Q: The target is a winged helix-turn-helix transcriptional regulator from Alphaproteobacteria: MADEKRIDKVLHVWVRLIRAQDSVVRKVEAAVKAKGLPPIAWYDVLLELSREGGRKLRPVELEKELLVAQYNLSRLLDRMEAAGLIERVACPGDGRGQMIQATSEGRAMQKRIWPAYRDAIAEHVAPDLSEKDLEQLAKHLGAIGGYLRPGGCGN

The starting minibinder is: MSREEHERFIRKAEELVRLYEEAQGLPEGPEDGSSGAGFLRRLLRAIRRADSLEEAERAYRRALAFAEGRADEDPEFRRLFEEVMAR

In silico complex, binder last:
């Protein structure tokens, strides 16, 4: 009986978590589009490549780091490369393998558009919660899912 | 350099800038790159100032890819983008 009550609470958290993520991502995406900004996925890629002063990642490594899953990452990367924001470079010791890195233009763009992305997120992610409630929410979400940002490396 | 091809790149890039400005509700976006229209305006200037058709085409291709990236994620923008590209 006590286990059934706990299971009911877990199921409630499960539903709320999925619905909240879906709702918030949709709202932030709409705000980004309204401002004429690049898609959130483009920013996510540029951010991950800019960590640690700049890094090179294989596509499979990049996919694991992205905040929002991409079912067609290859097409997205092709678009970003064609726009001059990223480039493919040879893997050390593997002439056929390729790694991804940001261009200087891609890094500059990431820095220029960050304030607008930050503001869109702040406007739509829990805008009515107090700072104390935000701290507690972030703590609980971290306990449930580990990191709130992509990647296992602490930067 | 082929004037007709160069002018086509300019005209298409101008249409892309206008499409972004209309989507934002702004007549002209800032050129500092803090908006999509601003990024495209820098590329449009590069197309206009190009010293060769190859240089103009490279700048145009960057502008096109940038707009295609939004069209991939935004069905309403895709419809407008496709109309511009069909002209």
């Amino acid at each position: 009986m006590a286990d059934e009550k706990r299971i009911d609470k877990v199921l409630h958290v499960w539903v709320r978590l999925i619905r909240a993520q879906d709702s918030v991502v949709r709202k932030v995406e709409a705000a980004v589009k309204a401002k004429g900004l690049p898609p959130i996925a483009w920013y996510d890629v540029l951010l991950e490549l800019s960590r640690e002063g700049g890094r090179k990642l294989r596509p499979v490594e990049l996919e694991k780091e992205l905040l929002v899953a991409q079912y067609n990452l290859s097409r997205l990367l092709d678009r970003m490369e064609a726009a001059g924001l990223i480039e493919r470079v040879a893997c050390p010791g593997d002439g056929r393998g390729q790694m991804i890195q940001a261009t200087s233009e891609g890094r500059a763009m990431q820095k220029r558009i960050w304030p607008a992305y930050r503001d869109a997120i702040a406007e739509h992610v829990a805008p009515d919660l107090s700072e104390k409630d935000l701290e507690q929410l972030a703590k609980h979400l971290g306990a449930i899912g580990g990191y709130l940002r992509p990647g296992g490396c602490g930067n | 350099m082929s004037r007709e091809e160069h002018e086509r790149f300019i005209r298409k890039a101008e249409e892309l800038v206008r499409l972004y400005e209309e989507a934002q509700g702004l007549p002209e976006g800032p050129e500092d790159g803090s908006s999509g229209a601003g990024f495209l305006r820098r590329l449009l200037r590069a197309i206009r100032r190009a010293d060769s058709l190859e240089e103009a085409e490279r700048a145009y291709r960057r502008a096109l890819a940038f707009a295609e990236g939004r069209a991939d994620e935004d069905p309403e923008f895709r419809r407008l983008f496709e109309e511009v590209m069909a002209r």

A: All structures and outcomes here are computed predictions, untested by experiment.

Q: Binder Tyr20, in helix 1, grazes target Gly36, and loop residue Asp32 grazes target Arg112. Is Tyr20→Ala/Asp32→Thr a downgrade from the starting sequence?

A: Yes, a large predicted downgrade, with no reliable bound pose. Such faint contacts do not explain the loss.

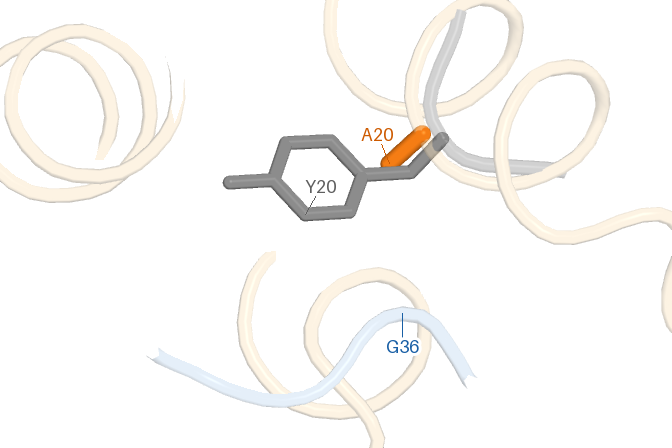
Tyr20→Ala overlaid on the parent pose near target Gly36, with the old side chain gray, the new one orange and target residues blue. Throughout, dashed lines are the polar contacts of just the one model drawn; the text follows the consensus of the predictions, so the two can differ.

Q: Binder loop residue Ser35 brushes target Lys35 and Gly36. Would Ser35→Thr bind more weakly or more strongly than the parent sequence?

A: Probably neither; the predictions are roughly equal. Threonine brushes the same residues, its extra methyl apparently adding little, and serine stays.

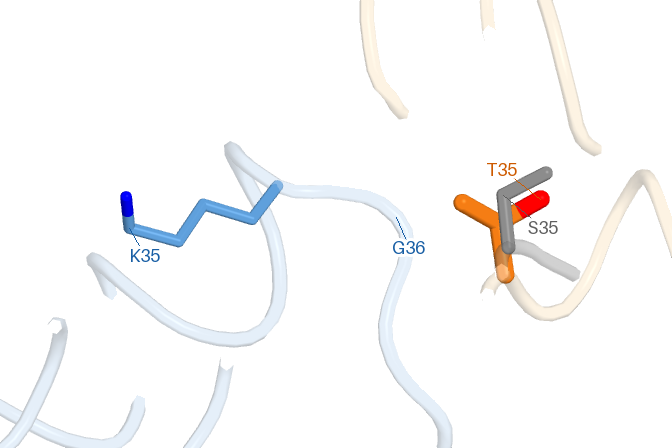
Ser35→Thr beside target Lys35 and Gly36.

Q: In binder helix 3, Arg61 grazes target Ala82, while Phe66 rests against target Pro38, Trp42 and Met109. Is Arg61→Met/Phe66→Tyr tighter or looser?

A: Far looser, as modelled, with no dependable placement. Tyrosine's hydroxyl may suit that nonpolar patch poorly, though neither substitution is tested alone.

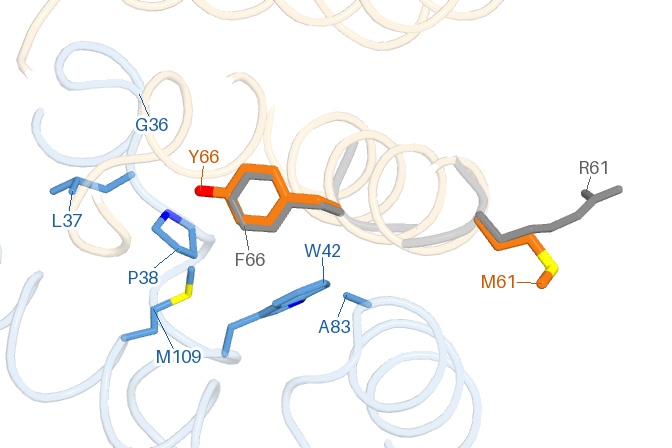
Arg61→Met/Phe66→Tyr on the parent pose, near target Pro38, Trp42, Ala83 and Met109.

Q: Binder Gln24, in helix 1, lies against target Gly36, and loop residue Gly33 skims target Arg112 and Ile113. Is Gln24→Phe/Gly33→Asp a downgrade?

A: No, a predicted upgrade, and it becomes the parent sequence. Phe24 meets target Lys33, Asp33 meets target Arg112, and binder Arg70 now reaches target Pro39. A ring against lysine's hydrocarbon stem could help, as could an acid near arginine.

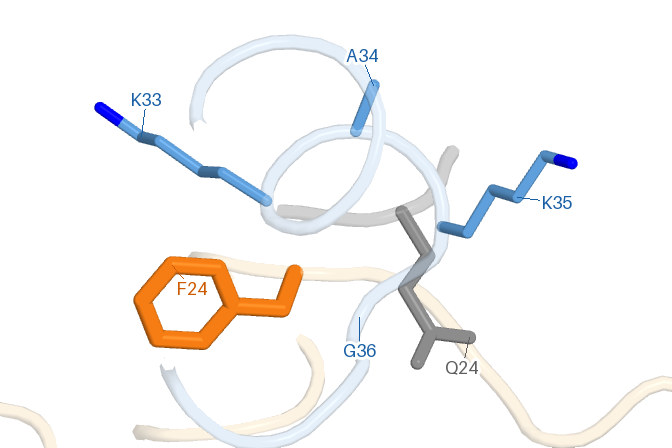
Gln24→Phe beside target Lys33 through Gly36.

Q: Binder Phe24 touches target Lys33, and Phe39, in helix 2, covers target Leu85, Glu105 and Met109. Would Phe24→Lys/Phe39→Tyr weaken or strengthen binding?

A: Weaken it greatly, by prediction; no convincing pose emerges. Lysine may repel target Lys33, or the added hydroxyl may be costly to bury.

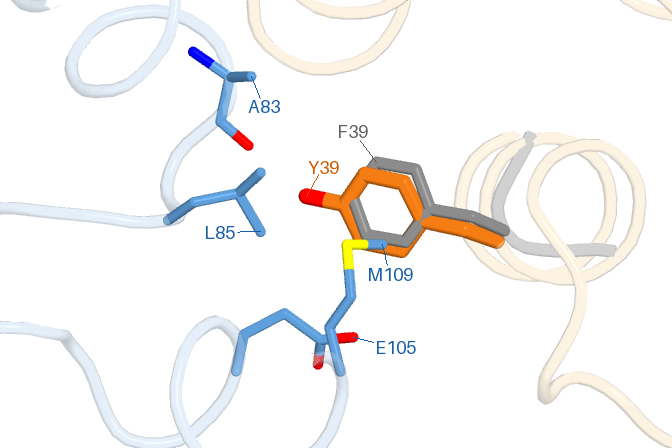
Phe39→Tyr on the parent pose, near target Leu85, Glu105 and Met109.

Q: In binder helix 3, Arg61 brushes target Ala82, and Asp72 forms salt bridges with target Arg75 and Arg79. Is Arg61→Leu/Asp72→Trp tighter or looser?

A: Much looser in the prediction, without a settled pose. Losing those salt bridges is a plausible cause, although replacing Arg61 may contribute.

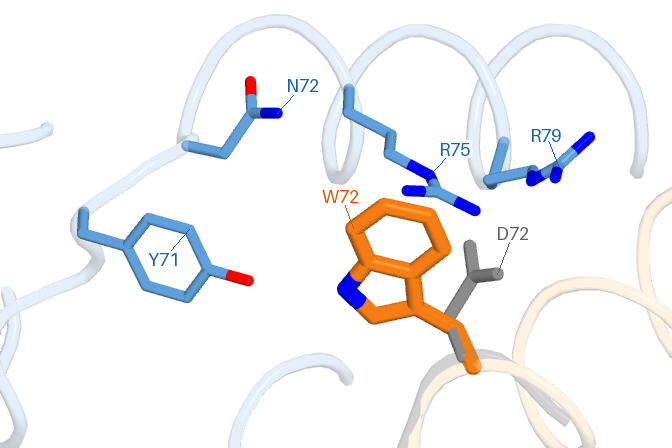
Asp72→Trp on the parent pose, near target Arg75 and Arg79.

Q: Binder Tyr20 skims target Gly36 and Leu37, while Arg78, in helix 4, sits near the similarly charged target Arg75 and Arg79. Is Tyr20→Asp/Arg78→Trp a downgrade?

A: Yes, a large computed downgrade, with no trustworthy pose. Both variants lacking Tyr20 fare badly, hinting that its ring supports the binder's shape, but each carries a second substitution.

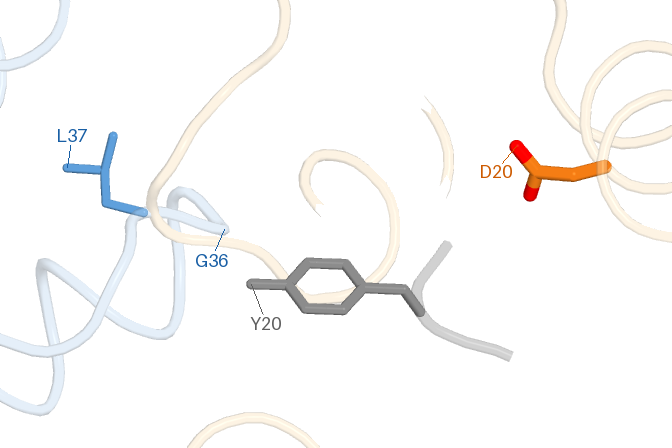
Tyr20→Asp on the parent pose, near target Gly36 and Leu37.

Q: Binder Phe24 leans on target Lys33, and loop residue Pro27 makes no lasting contact. Would Phe24→Gln/Pro27→Asp bind more weakly or more strongly?

A: Probably neither; predicted binding is similar, and the parent sequence stays. Gln24 meets target Lys35, Asp27 remains unengaged, and binder Asp74 loses its salt bridge to target Lys33. Phe24 seems dispensable here, suggesting that Asp33 mattered in the earlier gain.

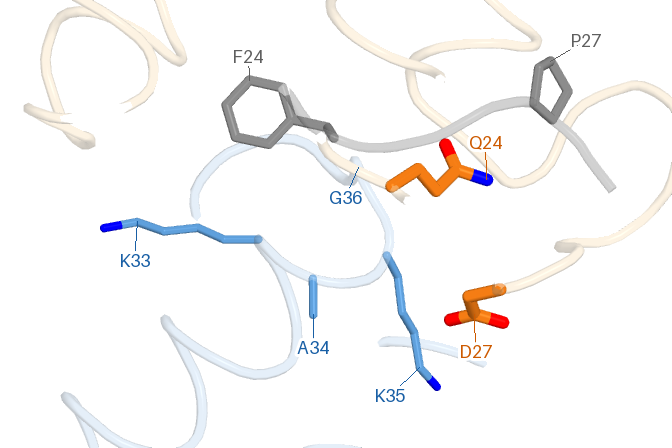
Phe24→Gln/Pro27→Asp with target Lys33 through Gly36.

Q: Binder Arg42, in helix 2, pairs with target Glu105 but lies near target Arg112. Loop residue Asp74 pairs with target Lys33. Is Arg42→Trp/Asp74→Glu tighter or looser?

A: Looser, as predicted by the modelling. Glu74 keeps its salt bridge, but the new tryptophan only grazes target Arg112. Losing the charge pair with Glu105 is the likelier cost, though backbone hydrogen bonds also shift.

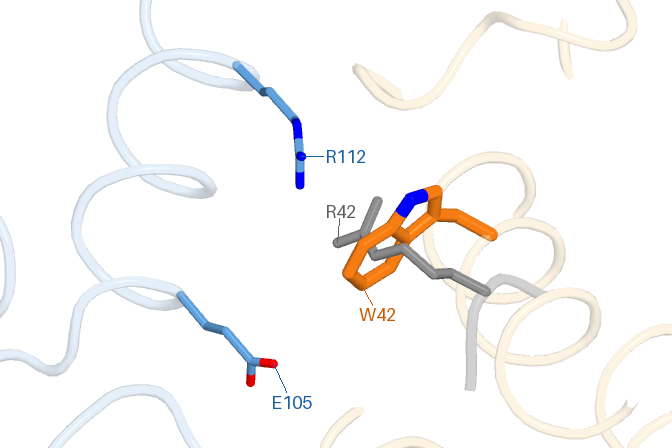
Arg42→Trp beside target Glu105 and Arg112.

Q: In binder helix 3, Ala65 nestles against target Ala82 and Ala83, and Asp72 pairs with target Arg75 and Arg79. Is Ala65→Gly/Asp72→Glu a downgrade?

A: Yes, a predicted downgrade. Glu72 retains the salt bridges, while Gly65 scarcely reaches target Trp42 and Ala83. Glycine may sacrifice both close packing and helix stability.

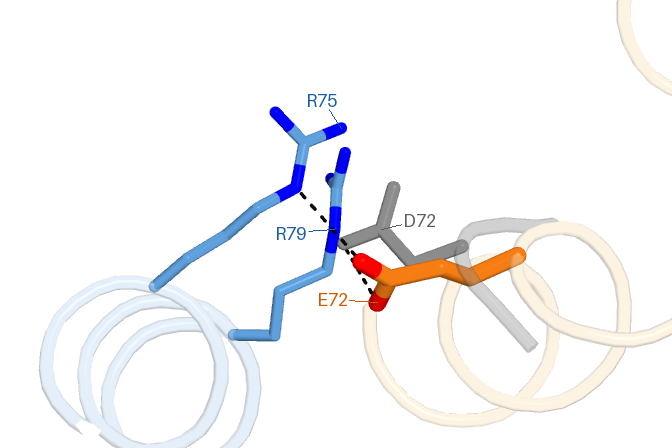
Asp72→Glu beside target Arg75 and Arg79.

Q: In the same helix, binder Arg62 touches target Ala83 and hydrogen-bonds to its backbone, while Ala65 contacts target Ala82 and Ala83. Would Arg62→Trp/Ala65→Trp weaken or strengthen binding?

A: Far weaker binding is expected, and no credible pose appears. Two bulky rings probably cannot fit where the helix approaches the target so closely.

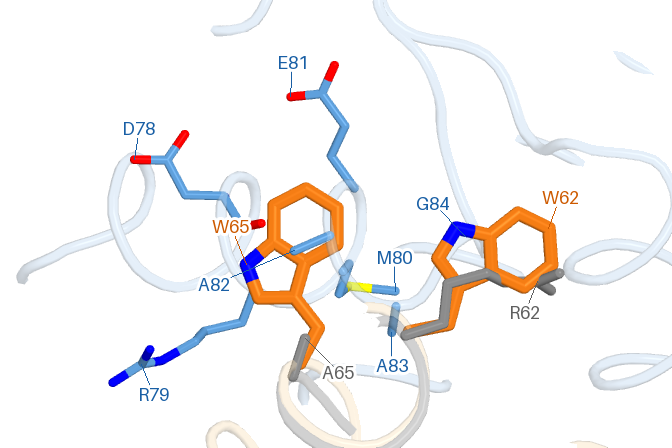
Arg62→Trp/Ala65→Trp on the parent pose, near target Asp78 through Gly84.

Q: Binder Glu68, in helix 3, lies along target Arg79 and forms a salt bridge with it. Is Glu68→Leu tighter or looser?

A: Much tighter, by prediction, and it becomes the parent sequence. Leu68 still lies along Arg79, perhaps suiting its hydrocarbon stem at a lower cost of shedding water. Binder Tyr20 and Phe24 now settle against target Gly36, Tyr20 hydrogen-bonding to its backbone, while binder Gly36 and Arg62 give up hydrogen bonds to target Gly36 and Ala83.

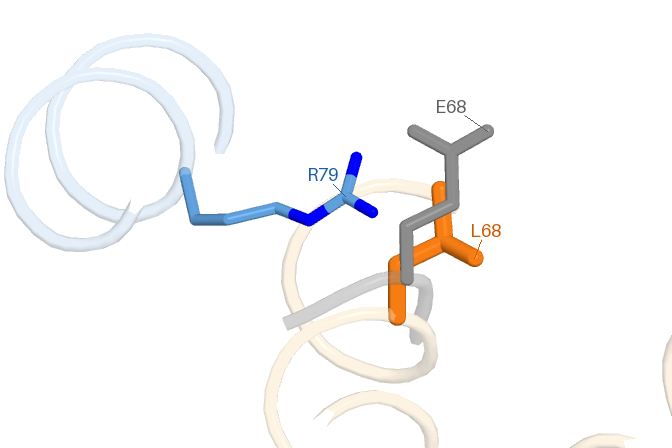
Glu68→Leu beside target Arg79.

Q: Binder Ser35 now skims target Lys35 and Leu37, and Leu68 rests on target Arg79. Is Ser35→Thr/Leu68→Glu a downgrade?

A: Yes, a computed downgrade. Thr35 meets target Gly36 and Glu68 regains its salt bridge, but binder Tyr20 and Phe24 lose their hold on that glycine. Since threonine alone was neutral earlier, removing leucine is the likely cause.

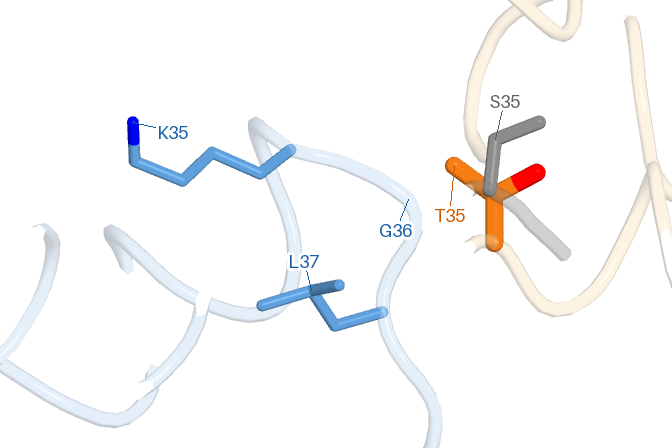
Ser35→Thr beside target Lys35, Gly36 and Leu37.

Q: Binder Asp33 contacts target Arg112, and Arg70, in helix 3, contacts target Lys33 and Pro39. Would Asp33→Gly/Arg70→Trp bind more weakly or more strongly?

A: Much more weakly, the prediction says. Trp70 touches target Lys33, Pro38 and Pro39 and hydrogen-bonds to the backbone of target Leu37. However, Gly33 hardly reaches Arg112, and binder Gly36 loses a backbone hydrogen bond to target Lys35. A more flexible loop may outweigh the ring's added contacts.

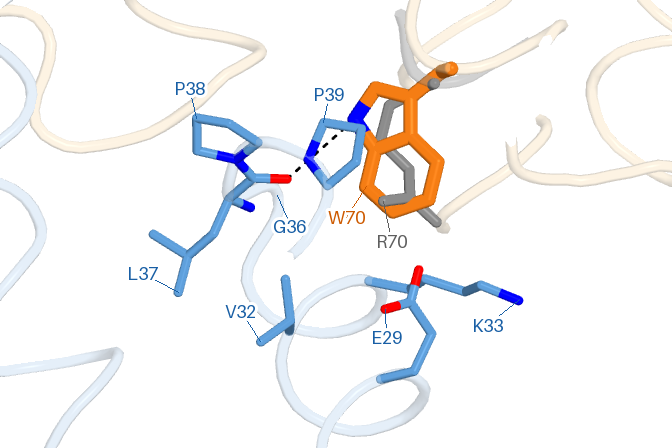
Arg70→Trp beside target Lys33, Leu37, Pro38 and Pro39.

Q: Binder Ser35 brushes target Lys35 and Leu37, and Glu73, in helix 3, sits against target Pro39. Is Ser35→Thr/Glu73→Ala tighter or looser?

A: Neither; predicted affinity about matches the parent sequence, which stays. Thr35 rests on target Lys35 and Ala73 still reaches Pro39, so that contact apparently needs no charge.

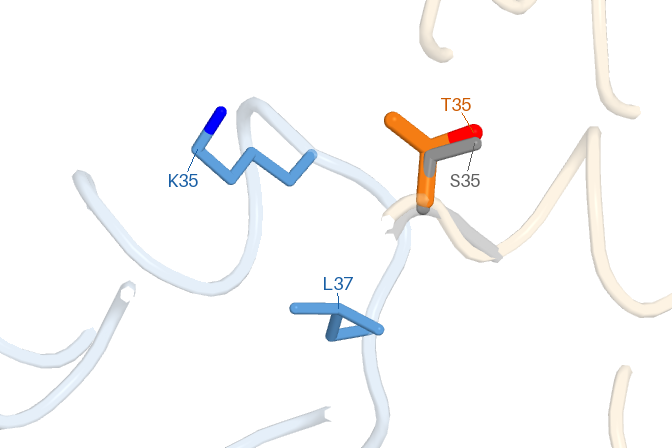
Ser35→Thr beside target Lys35 and Leu37.

Q: Binder Arg42 pairs with target Glu105 near target Arg112, and Arg70 touches target Lys33 and Pro39. Is Arg42→Lys/Arg70→Trp a downgrade?

A: No, a predicted upgrade, and both substitutions are kept. Lys42 retains the salt bridge without the close approach to Arg112. Trp70 spreads over target Glu29, Lys33, Pro38 and Pro39 and hydrogen-bonds to the backbone of target Leu37. Binder Asp33 and Ser35 gain backbone hydrogen bonds to Arg112, although Tyr20 loses its bond to target Gly36. Reduced repulsion and broader packing may both contribute.

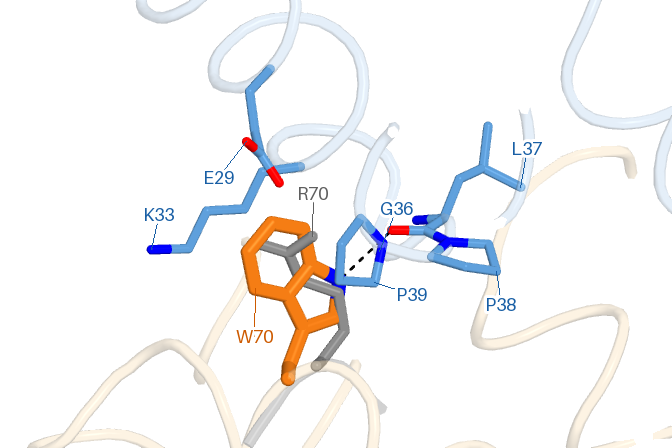
Arg70→Trp beside target Glu29, Lys33, Leu37, Pro38 and Pro39.

Q: Which design is best overall?

A: The variant carrying Gln24→Phe/Gly33→Asp/Arg42→Lys/Glu68→Leu/Arg70→Trp, predicted to bind far better than the start: MSREEHERFIRKAEELVRLYEEAFGLPEGPEDDSSGAGFLRKLLRAIRRADSLEEAERAYRRALAFALGWADEDPEFRRLFEEVMAR

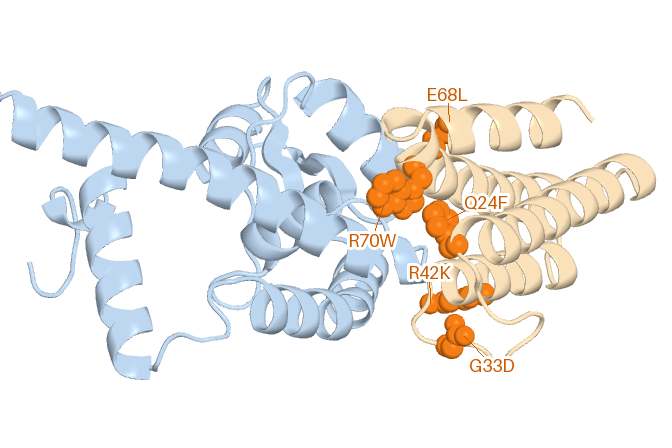
The final complex, with the target pale blue, the binder pale orange and side chains that differ from the start as orange spheres.

Q: What does this target want from a binder?

A: The predictions favor nonpolar packing along binder helix 3. The clearest case is Leu68 against target Arg79, the only gain isolated by a single substitution. Nearby, they favor small Ala65 against target Ala82 and Ala83, Phe66 against target Pro38 and Met109, and Trp70 across target Pro38 and Pro39. Binder Phe39 also covers target Met109, and Tyr20 covers target Gly36.

Around that packing, they favor complementary charges: binder Lys42 by target Glu105, and binder Asp33, Asp72 and Asp74 by target Arg112, Arg79 and Lys33, respectively. Binder positions 35 and 73 appear tolerant.

They disfavor tyrosine at binder positions 39 and 66, glycine at 33 and 65, tryptophan at 42, 62, 65 and 72, and removing Tyr20. These cautions come from paired substitutions, so the blame on any one remains an inference.